Designing a minibinder against a bacterial DUF4143 domain

The surface that the binder covers on this bacterial DUF4143 domain-containing protein combines a nonpolar patch of strands and loops with the side of a helix, bordered by charged residues. The 63-residue binder lies across it with two helices and their connecting loop. All structures, and all gains, losses and neutral effects described here, are computed rather than measured.

Target sequence: MARVKAPSRDKMLDYSVQTELGRDAGISQPQVHRFLNLMEASFQAVRLSAYTVNRTRRLIKSPKLYWSDTGLALFLAGEREPRGAHMENLVLTDLLAWRDQQARRPEVLYWRTASGLEVDFVVETPERLLPIEIKAAARVTVADAKGLEAFLQEYSDLSDGALLIYDGKDVFPLTRRVLATPWWRAI

Starting binder: MSEEEELEAAFKALAEALKELKEKADSSDSDSDFGDFSSSSLAIIIDIFLYFQSARRKRLKKR

Predicted structure:
Amino acid sequence: MARVKAPSRDKMLDYSVQTELGRDAGISQPQVHRFLNLMEASFQAVRLSAYTVNRTRRLIKSPKLYWSDTGLALFLAGEREPRGAHMENLVLTDLLAWRDQQARRPEVLYWRTASGLEVDFVVETPERLLPIEIKAAARVTVADAKGLEAFLQEYSDLSDGALLIYDGKDVFPLTRRVLATPWWRAI
Amino acid sequence: MSEEEELEAAFKALAEALKELKEKADSSDSDSDFGDFSSSSLAIIIDIFLYFQSARRKRLKKR
């Protein structure tokens, strides 16, 4: 049986990602499509829709795929998985649980430009957008907020603050508009 | 210290830090380190964090 590589945390549900999964698993593209559909139907994979409001930047619109059960990803990757991909999945699962309890149901989306700027999650409420980036690192720098700052600039009428969740201990302003904080389960 | 006690202490520290950030944003102009952070963005962040503090306190009993 061919060993299947764990998906990267940045993988999108697009053509090249599905081709890589099929090649890594030694199965055909139609079988990859059926597998992904089964995973979604059994809640083992989650599709995250894109935030697609066009302004000055061309946006990626394909759904982004996340694994709901990281146990399979750990098995395929060996003993311990890279913390980054796992952390994004756990944060997403939590955000969706929080979303489902809100009376005015917010949405959880992602944002990516054709040029490669990216925000892992965008929380959309009727009043505001809150961009959220996940960084599996104990130390973060202003460079790690690049996607968040680009989002804030592009949608400045709807967003005036951003959250960077990282693997450190302190809560601090990374920039004037980006708050760095540990994950809520790690504090 | 137990894992649960560490989580409660860390969450209380975050809630206090977020409250302090909100108070500074409300009382200061654009010169503060936190002056650009709007109260509505902070409110969403605090709501998410407090939701998981509440969920952790209501975690199903250890068996």
């Amino acid at each position: 049986m061919a060993r299947v590589k764990a998906p990267s945390r940045d993988k999108m549900l697009d053509y090249s990602v599905q081709t890589e999964l099929g090649r890594d698993a030694g199965i055909s593209q139609p079988q990859v499509h059926r597998f992904l559909n089964l995973m979604e139907a059994s809640f083992q994979a989650v599709r995250l829709s894109a935030y697609t409001v066009n302004r000055t930047r061309r946006l990626i619109k394909s759904p982004k795929l996340y694994w709901s059960d990281t146990g399979l990803a750990l098995f395929l990757a060996g003993e311990r998985e890279p913390r980054g991909a796992h952390m994004e999945n756990l944060v997403l699962t939590d955000l969706l649980a929080w979303r489902d309890q809100q009376a005015r149901r917010p949405e959880v989306l992602y944002w990516r430009t054709a040029s490669g700027l990216e925000v892992d999650f965008v929380v959309e409420t009727p009043e505001r957008l809150l961009p959220i980036e996940i960084k599996a690192a104990a130390r973060v720098t202003v460079a790690d907020a690049k996607g968040l700052e680009a989002f804030l600039q592009e949608y400045s009428d709807l967003s005036d603050g951003a959250l960077l969740i990282y693997d450190g201990k302190d809560v601090f302003p990374l920039t004037r508009r980006v708050l760095a904080t540990p994950w809520w389960r790690a504090i | 210290m137990s894992e649960e006690e560490e989580l409660e202490a860390a969450f209380k520290a975050l809630a206090e830090a977020l409250k302090e950030l909100k108070e500074k944003a409300d009382s200061s102009d654009s010169d503060s380190d936190f002056g650009d952070f709007s109260s509505s963005s902070l409110a969403i962040i605090i709501d998410i964090f407090l939701y998981f503090q509440s969920a952790r306190r209501k975690r199903l009993k250890k068996r």

Initially, the binder's first helix rests on target Val171, Leu179 and Ile187, its loop meets target Asp160 and Arg176, and its second helix covers target Trp98, Leu130, Leu163 and Trp184. Each trial introduces mutations into the best binder so far, called the template.

In the first trial, Leu7Tyr/Leu21Tyr leaves predicted binding about the same. Both sites are in the first helix. Tyr21 keeps the contact with target Leu179, reaches Pro173 and hydrogen-bonds to the Arg176 backbone, while position 7 loses its hold on target Ala186. Gain and loss may cancel, and the template stays.

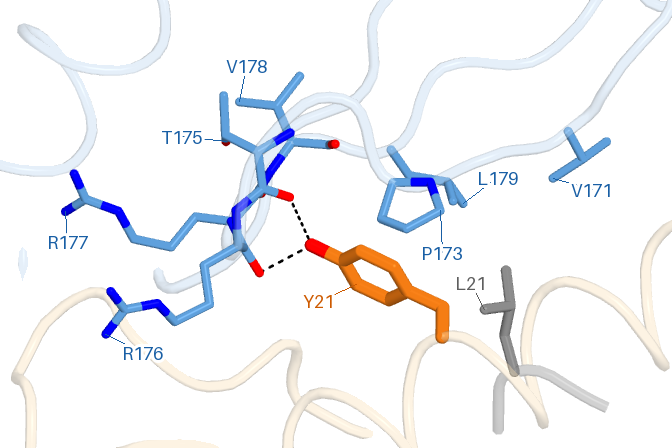
Leu21Tyr near target Pro173, Arg176 and Leu179, with the old side chain gray, the new one orange and target residues blue. These views use one predicted model apiece and draw its polar contacts as dashes; some don't hold up in repeat predictions, and the text doesn't count them.

Ala10Leu, also in the first helix, has little effect on computed binding and is not kept. The larger side chain trades target Ile187 for Pro182. The binder shifts, and its Asp36 loses a salt bridge to target Arg176, so the added bulk seems only to rearrange the interface.

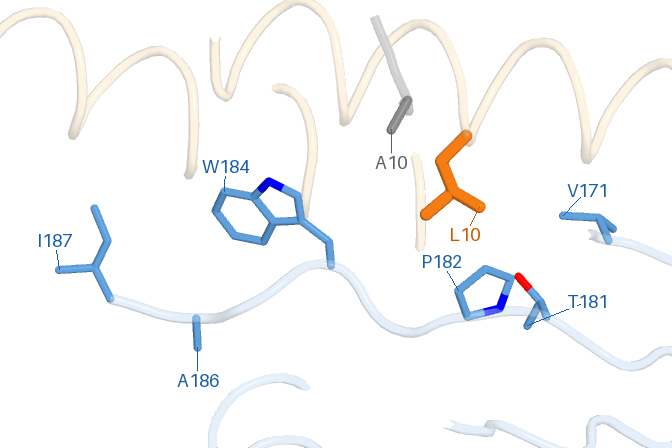
Ala10Leu near target Pro182 and Ile187.

Leu21Val/Asp47Lys is predicted to weaken binding and is dropped. In the template, second-helix Asp47 hydrogen-bonds to target Trp98, whose ring NH needs an acceptor that lysine cannot supply. That is a possible cause, but the variant has no reliable pose in which to check it.

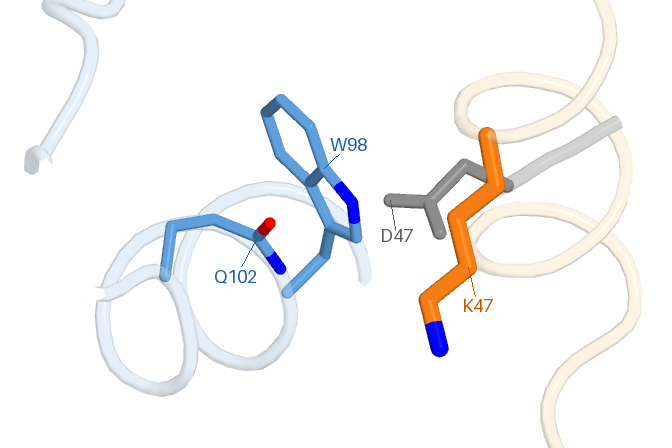
Asp47Lys near target Trp98 and Gln102.

With Leu21Val/Asp33Glu, computed binding hardly moves, and the template stands. Val21 only grazes target Leu179, and loop residue 33 remains peripheral. Valine's tolerance here points toward Lys47 as the liability in the preceding trial.

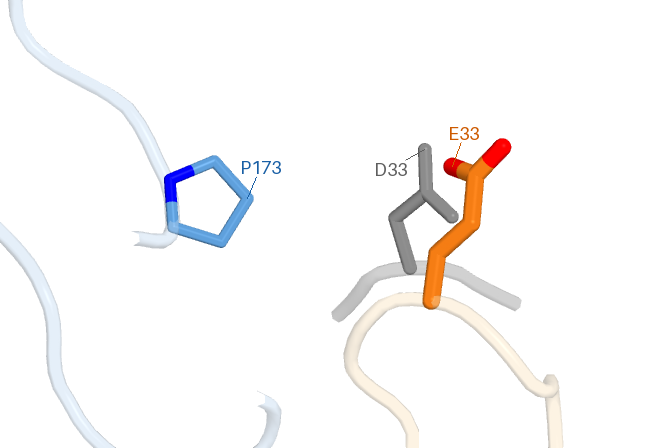
Asp33Glu near target Pro173.

Leu21Trp/Ile48Phe is predicted to destabilize the complex and is discarded. Second-helix Ile48 normally nestles among target Leu95, Trp98 and Trp184, where a rigid ring may not fit. The pose is uncertain, and the enlarged residue over target Leu179 could also contribute.

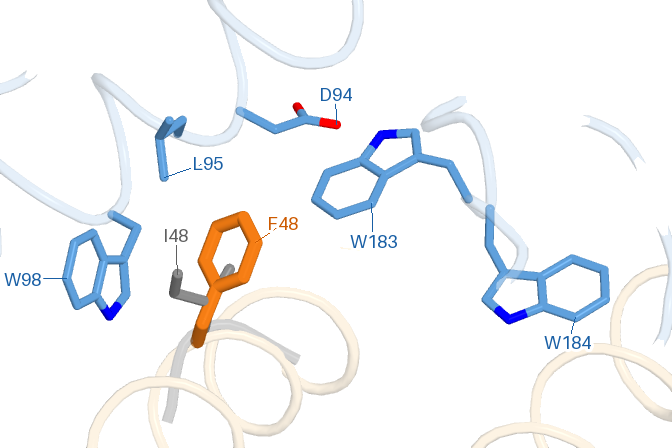
Ile48Phe near target Leu95, Trp98 and Trp184.

Computed binding goes down with Ile48Phe/Arg56Phe, which is set aside without a dependable pose. Arg56, further along the second helix, only brushed target Trp184 and Ile187. Phe48 is common to both losing pairs, which suggests crowding there, although it is never tested alone.

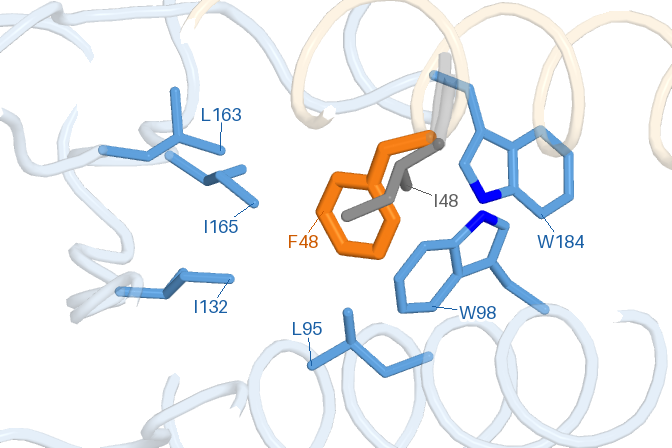
Ile48Phe near target Leu95, Trp98, Leu163 and Trp184.

Ile44Leu, in the second helix, is predicted to be neutral and is not retained. Leucine extends from target Leu130 to Trp98, Thr125 and Arg128, but binder Ile48 and Phe52 lose contact with target Trp184 and Trp98, respectively. Packing appears redistributed rather than improved.

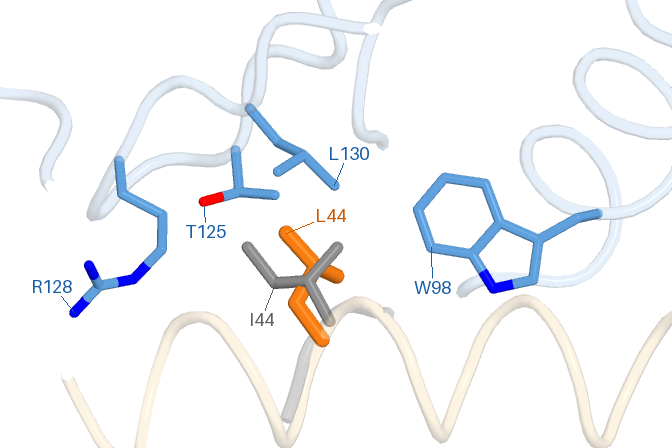
Ile44Leu near target Trp98, Thr125, Arg128 and Leu130.

Asp47Tyr is predicted to weaken binding, so the template holds. No trustworthy pose emerges, but this single mutation shows that the position matters. A large ring probably cannot reproduce aspartate's short-range hydrogen bond to target Trp98.

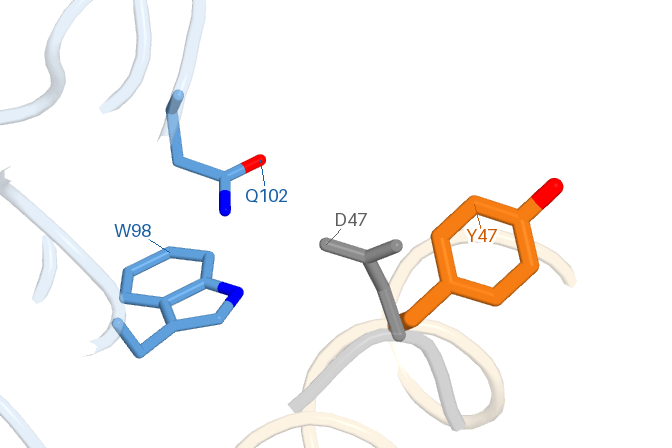
Asp47Tyr near target Trp98 and Gln102.

Phe49Tyr leaves the predicted stability of the complex essentially unchanged and is not adopted. This second-helix ring stays against target Trp184, loses Ile187, and gains hydrogen bonds to Thr181 and the Pro182 backbone. Those bonds may merely repay the cost of removing water from the hydroxyl.

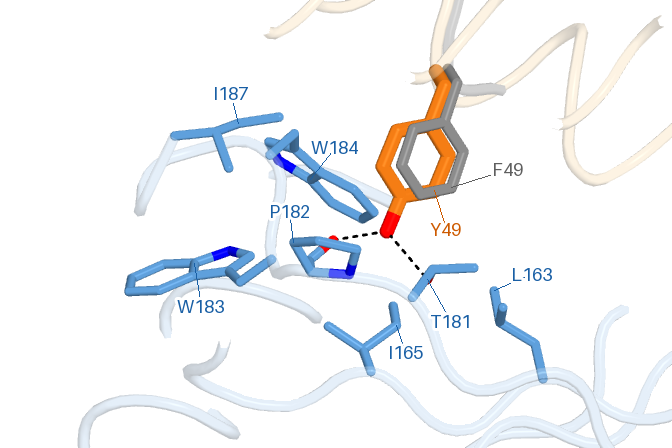
Phe49Tyr near target Thr181, Pro182 and Trp184.

For Leu18His/Ile45Lys, computed binding goes down, and the pair is dropped. First-helix Leu18 scarcely reached target Leu179, whereas second-helix Ile45 lay on target Leu130 and Leu163. Placing a charge on that nonpolar patch is the likelier problem, though the pose is too uncertain to confirm it.

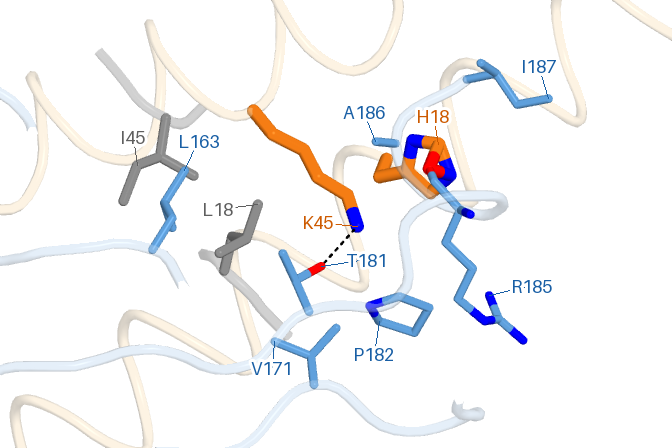
Leu18His/Ile45Lys with target Leu163, Val171 and Ile187.

Ser41Thr/Ala55Lys is predicted to strengthen binding and becomes the template. Near the start of the second helix, Thr41 preserves the hydrogen bond to target Asp160 and adds packing against Gly161, plausibly through its extra methyl group. Lys55, later in that helix, has no stable target contact at this stage. The two contributions cannot be separated.

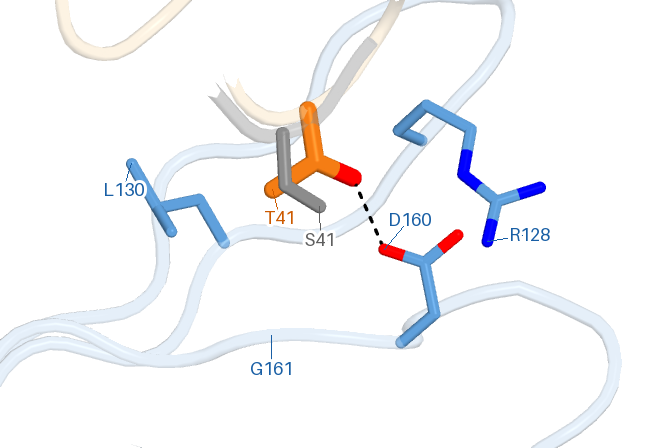
Ser41Thr near target Asp160 and Gly161.

Ser38Asn/Asp47Thr is predicted to destabilize the complex severely and is rejected. Loop residue Ser38 held target Asp160 through both its side chain and backbone, while Asp47 bonded to target Trp98. Asparagine's different reach and threonine's branching might disturb these anchors, but no reliable pose shows which matters more.

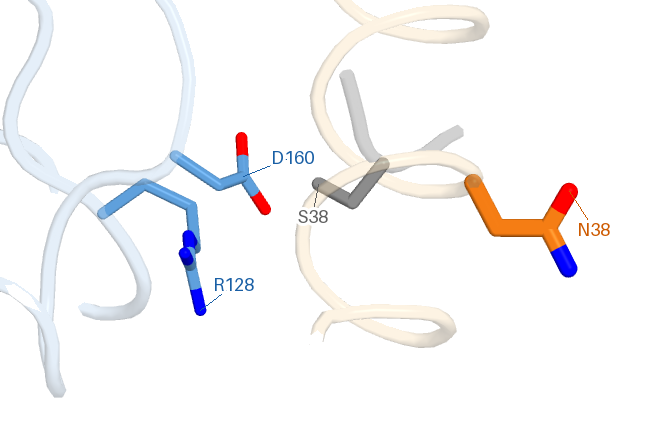
Ser38Asn near target Arg128 and Asp160, with the variant laid onto the template's pose.

Computed binding goes up with Ala10Gln/Arg56Ala, and both mutations are carried forward. Position 10 leaves target Ile187 to lie against Pro182 and Trp184, while Ala56 only skims Trp184. Binder Phe11 also gains target Trp184, and Phe34 gains Arg176 and Leu179. This resettling may explain the gain, even though binder Thr41 loses target Gly161.

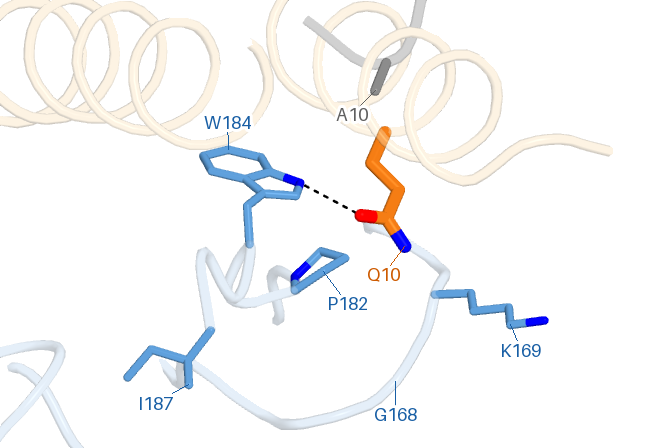
Ala10Gln near target Lys169, Pro182 and Trp184.

Ala15Lys/Phe52Leu makes little difference to predicted binding and is not kept. First-helix residue 15 stays clear of the target. In the second helix, Leu52 retains target Asp94 and Trp183 but gives up Leu95 and Trp184. The contacts do not explain why this loss is tolerated.

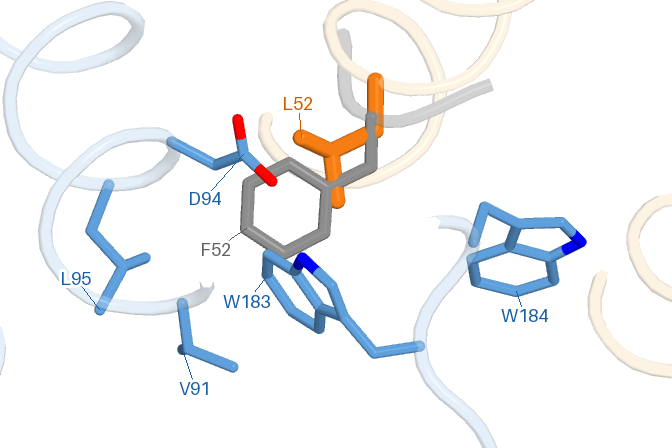
Phe52Leu near target Asp94, Leu95, Trp183 and Trp184.

Asp47Ser/Gln53Tyr is predicted to stabilize the complex, making it the new template. Ser47 keeps the hydrogen bond to target Trp98, packs against that residue and adds a bond to Gln102. A small, unbranched polar side chain seems to suit this site, consistent with the lysine, tyrosine and threonine results. Second-helix Tyr53 lightly touches target Trp184, where glutamine made no lasting contact, and may share the credit.

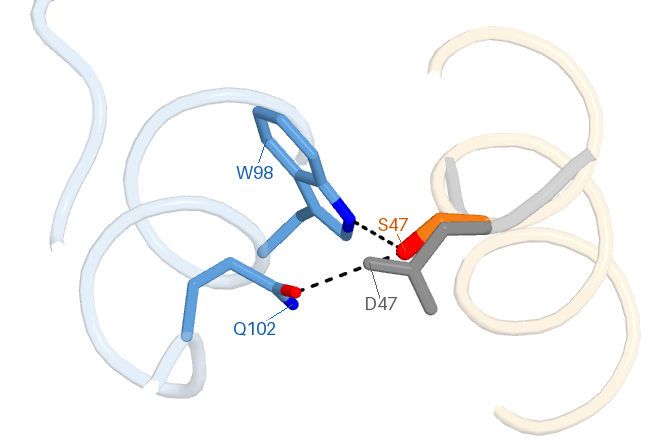
Asp47Ser near target Trp98 and Gln102.

Ala17Ile is predicted to strengthen binding and joins the template. Alanine in the first helix hardly reached target Val171 and Leu179, whereas isoleucine rests on both, apparently filling a nonpolar gap. Binder Glu6 and Gln10 also engage target Lys169, the latter through a hydrogen bond to its backbone.

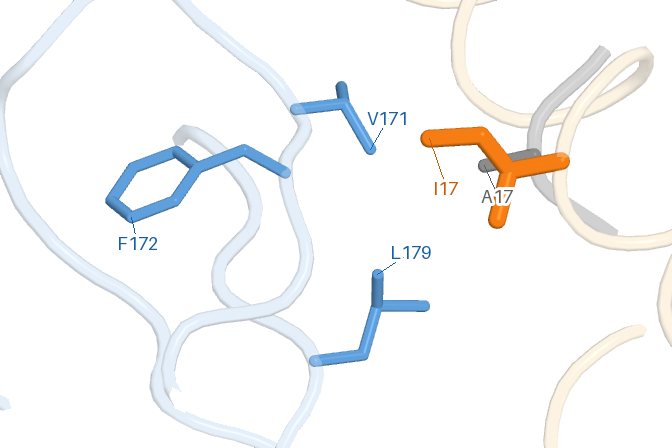
Ala17Ile near target Val171 and Leu179.

With Leu18Val/Tyr53Phe, computed binding goes down, and neither is retained. Val18 loses a marginal contact with target Leu179, and binder Leu14 comes away from target Trp184. Ring 53, by now settled on Trp184, stays there. Looser first-helix packing is plausible, but the missing hydroxyl could also matter.

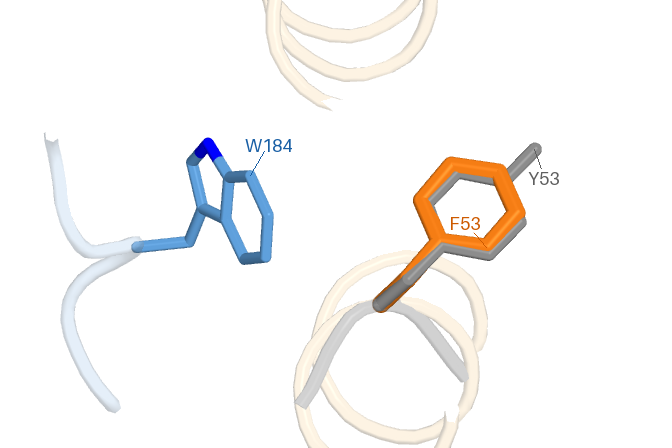
Tyr53Phe near target Trp184.

Gln10Ala/Ile44Leu is predicted to weaken binding and is discarded. Ala10 still touches target Trp184 but loses the hydrogen bonds to it and to the Lys169 backbone, along with packing on Pro182. Leu44 adds target Trp98 and Val123. Since Ile44Leu was neutral in an earlier template, losing glutamine is the more probable cause.

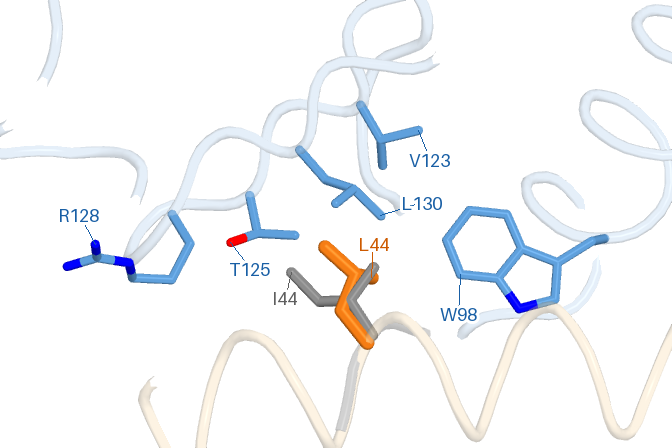
Ile44Leu near target Trp98, Val123, Thr125 and Leu130.

The best design overall is the template formed on adding Ala17Ile. It carries Ala10Gln/Ala17Ile/Ser41Thr/Asp47Ser/Gln53Tyr/Ala55Lys/Arg56Ala and is predicted to bind far more strongly than the start, with a confidently modelled interface. In this complex, binder Lys55 and Arg59 form salt bridges with target Asp94.

Final binder: MSEEEELEAQFKALAEILKELKEKADSSDSDSDFGDFSSSTLAIIISIFLYFYSKARKRLKKR

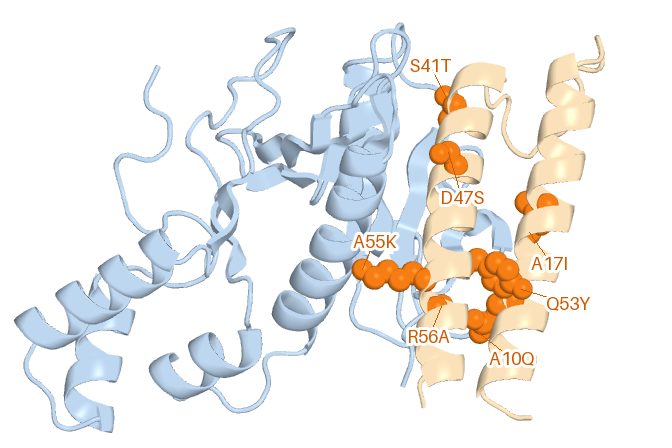
The final complex, with the target pale blue, the binder pale orange and side chains differing from the start as orange spheres.

The predictions favor a nonpolar core: binder Ile44, Ile45 and Ile48 over target Leu130, Leu163, Leu95 and Trp98, with rings at binder positions 49 and 53 against target Trp184. Position 52 accepts phenylalanine or leucine. The clearest single gain comes from isoleucine at position 17, covering target Val171 and Leu179.

Around that core, they favor polar side chains of suitable reach: Gln10 toward target Lys169 and Trp184, Ser38 and Thr41 toward target Asp160, and Ser47 toward target Trp98 and Gln102. They disfavor tyrosine at binder position 47. On the weaker evidence of paired mutations, they also argue against lysine or threonine there, asparagine at 38, lysine at 45, phenylalanine at 48, and replacing Leu18 or returning Gln10 to alanine.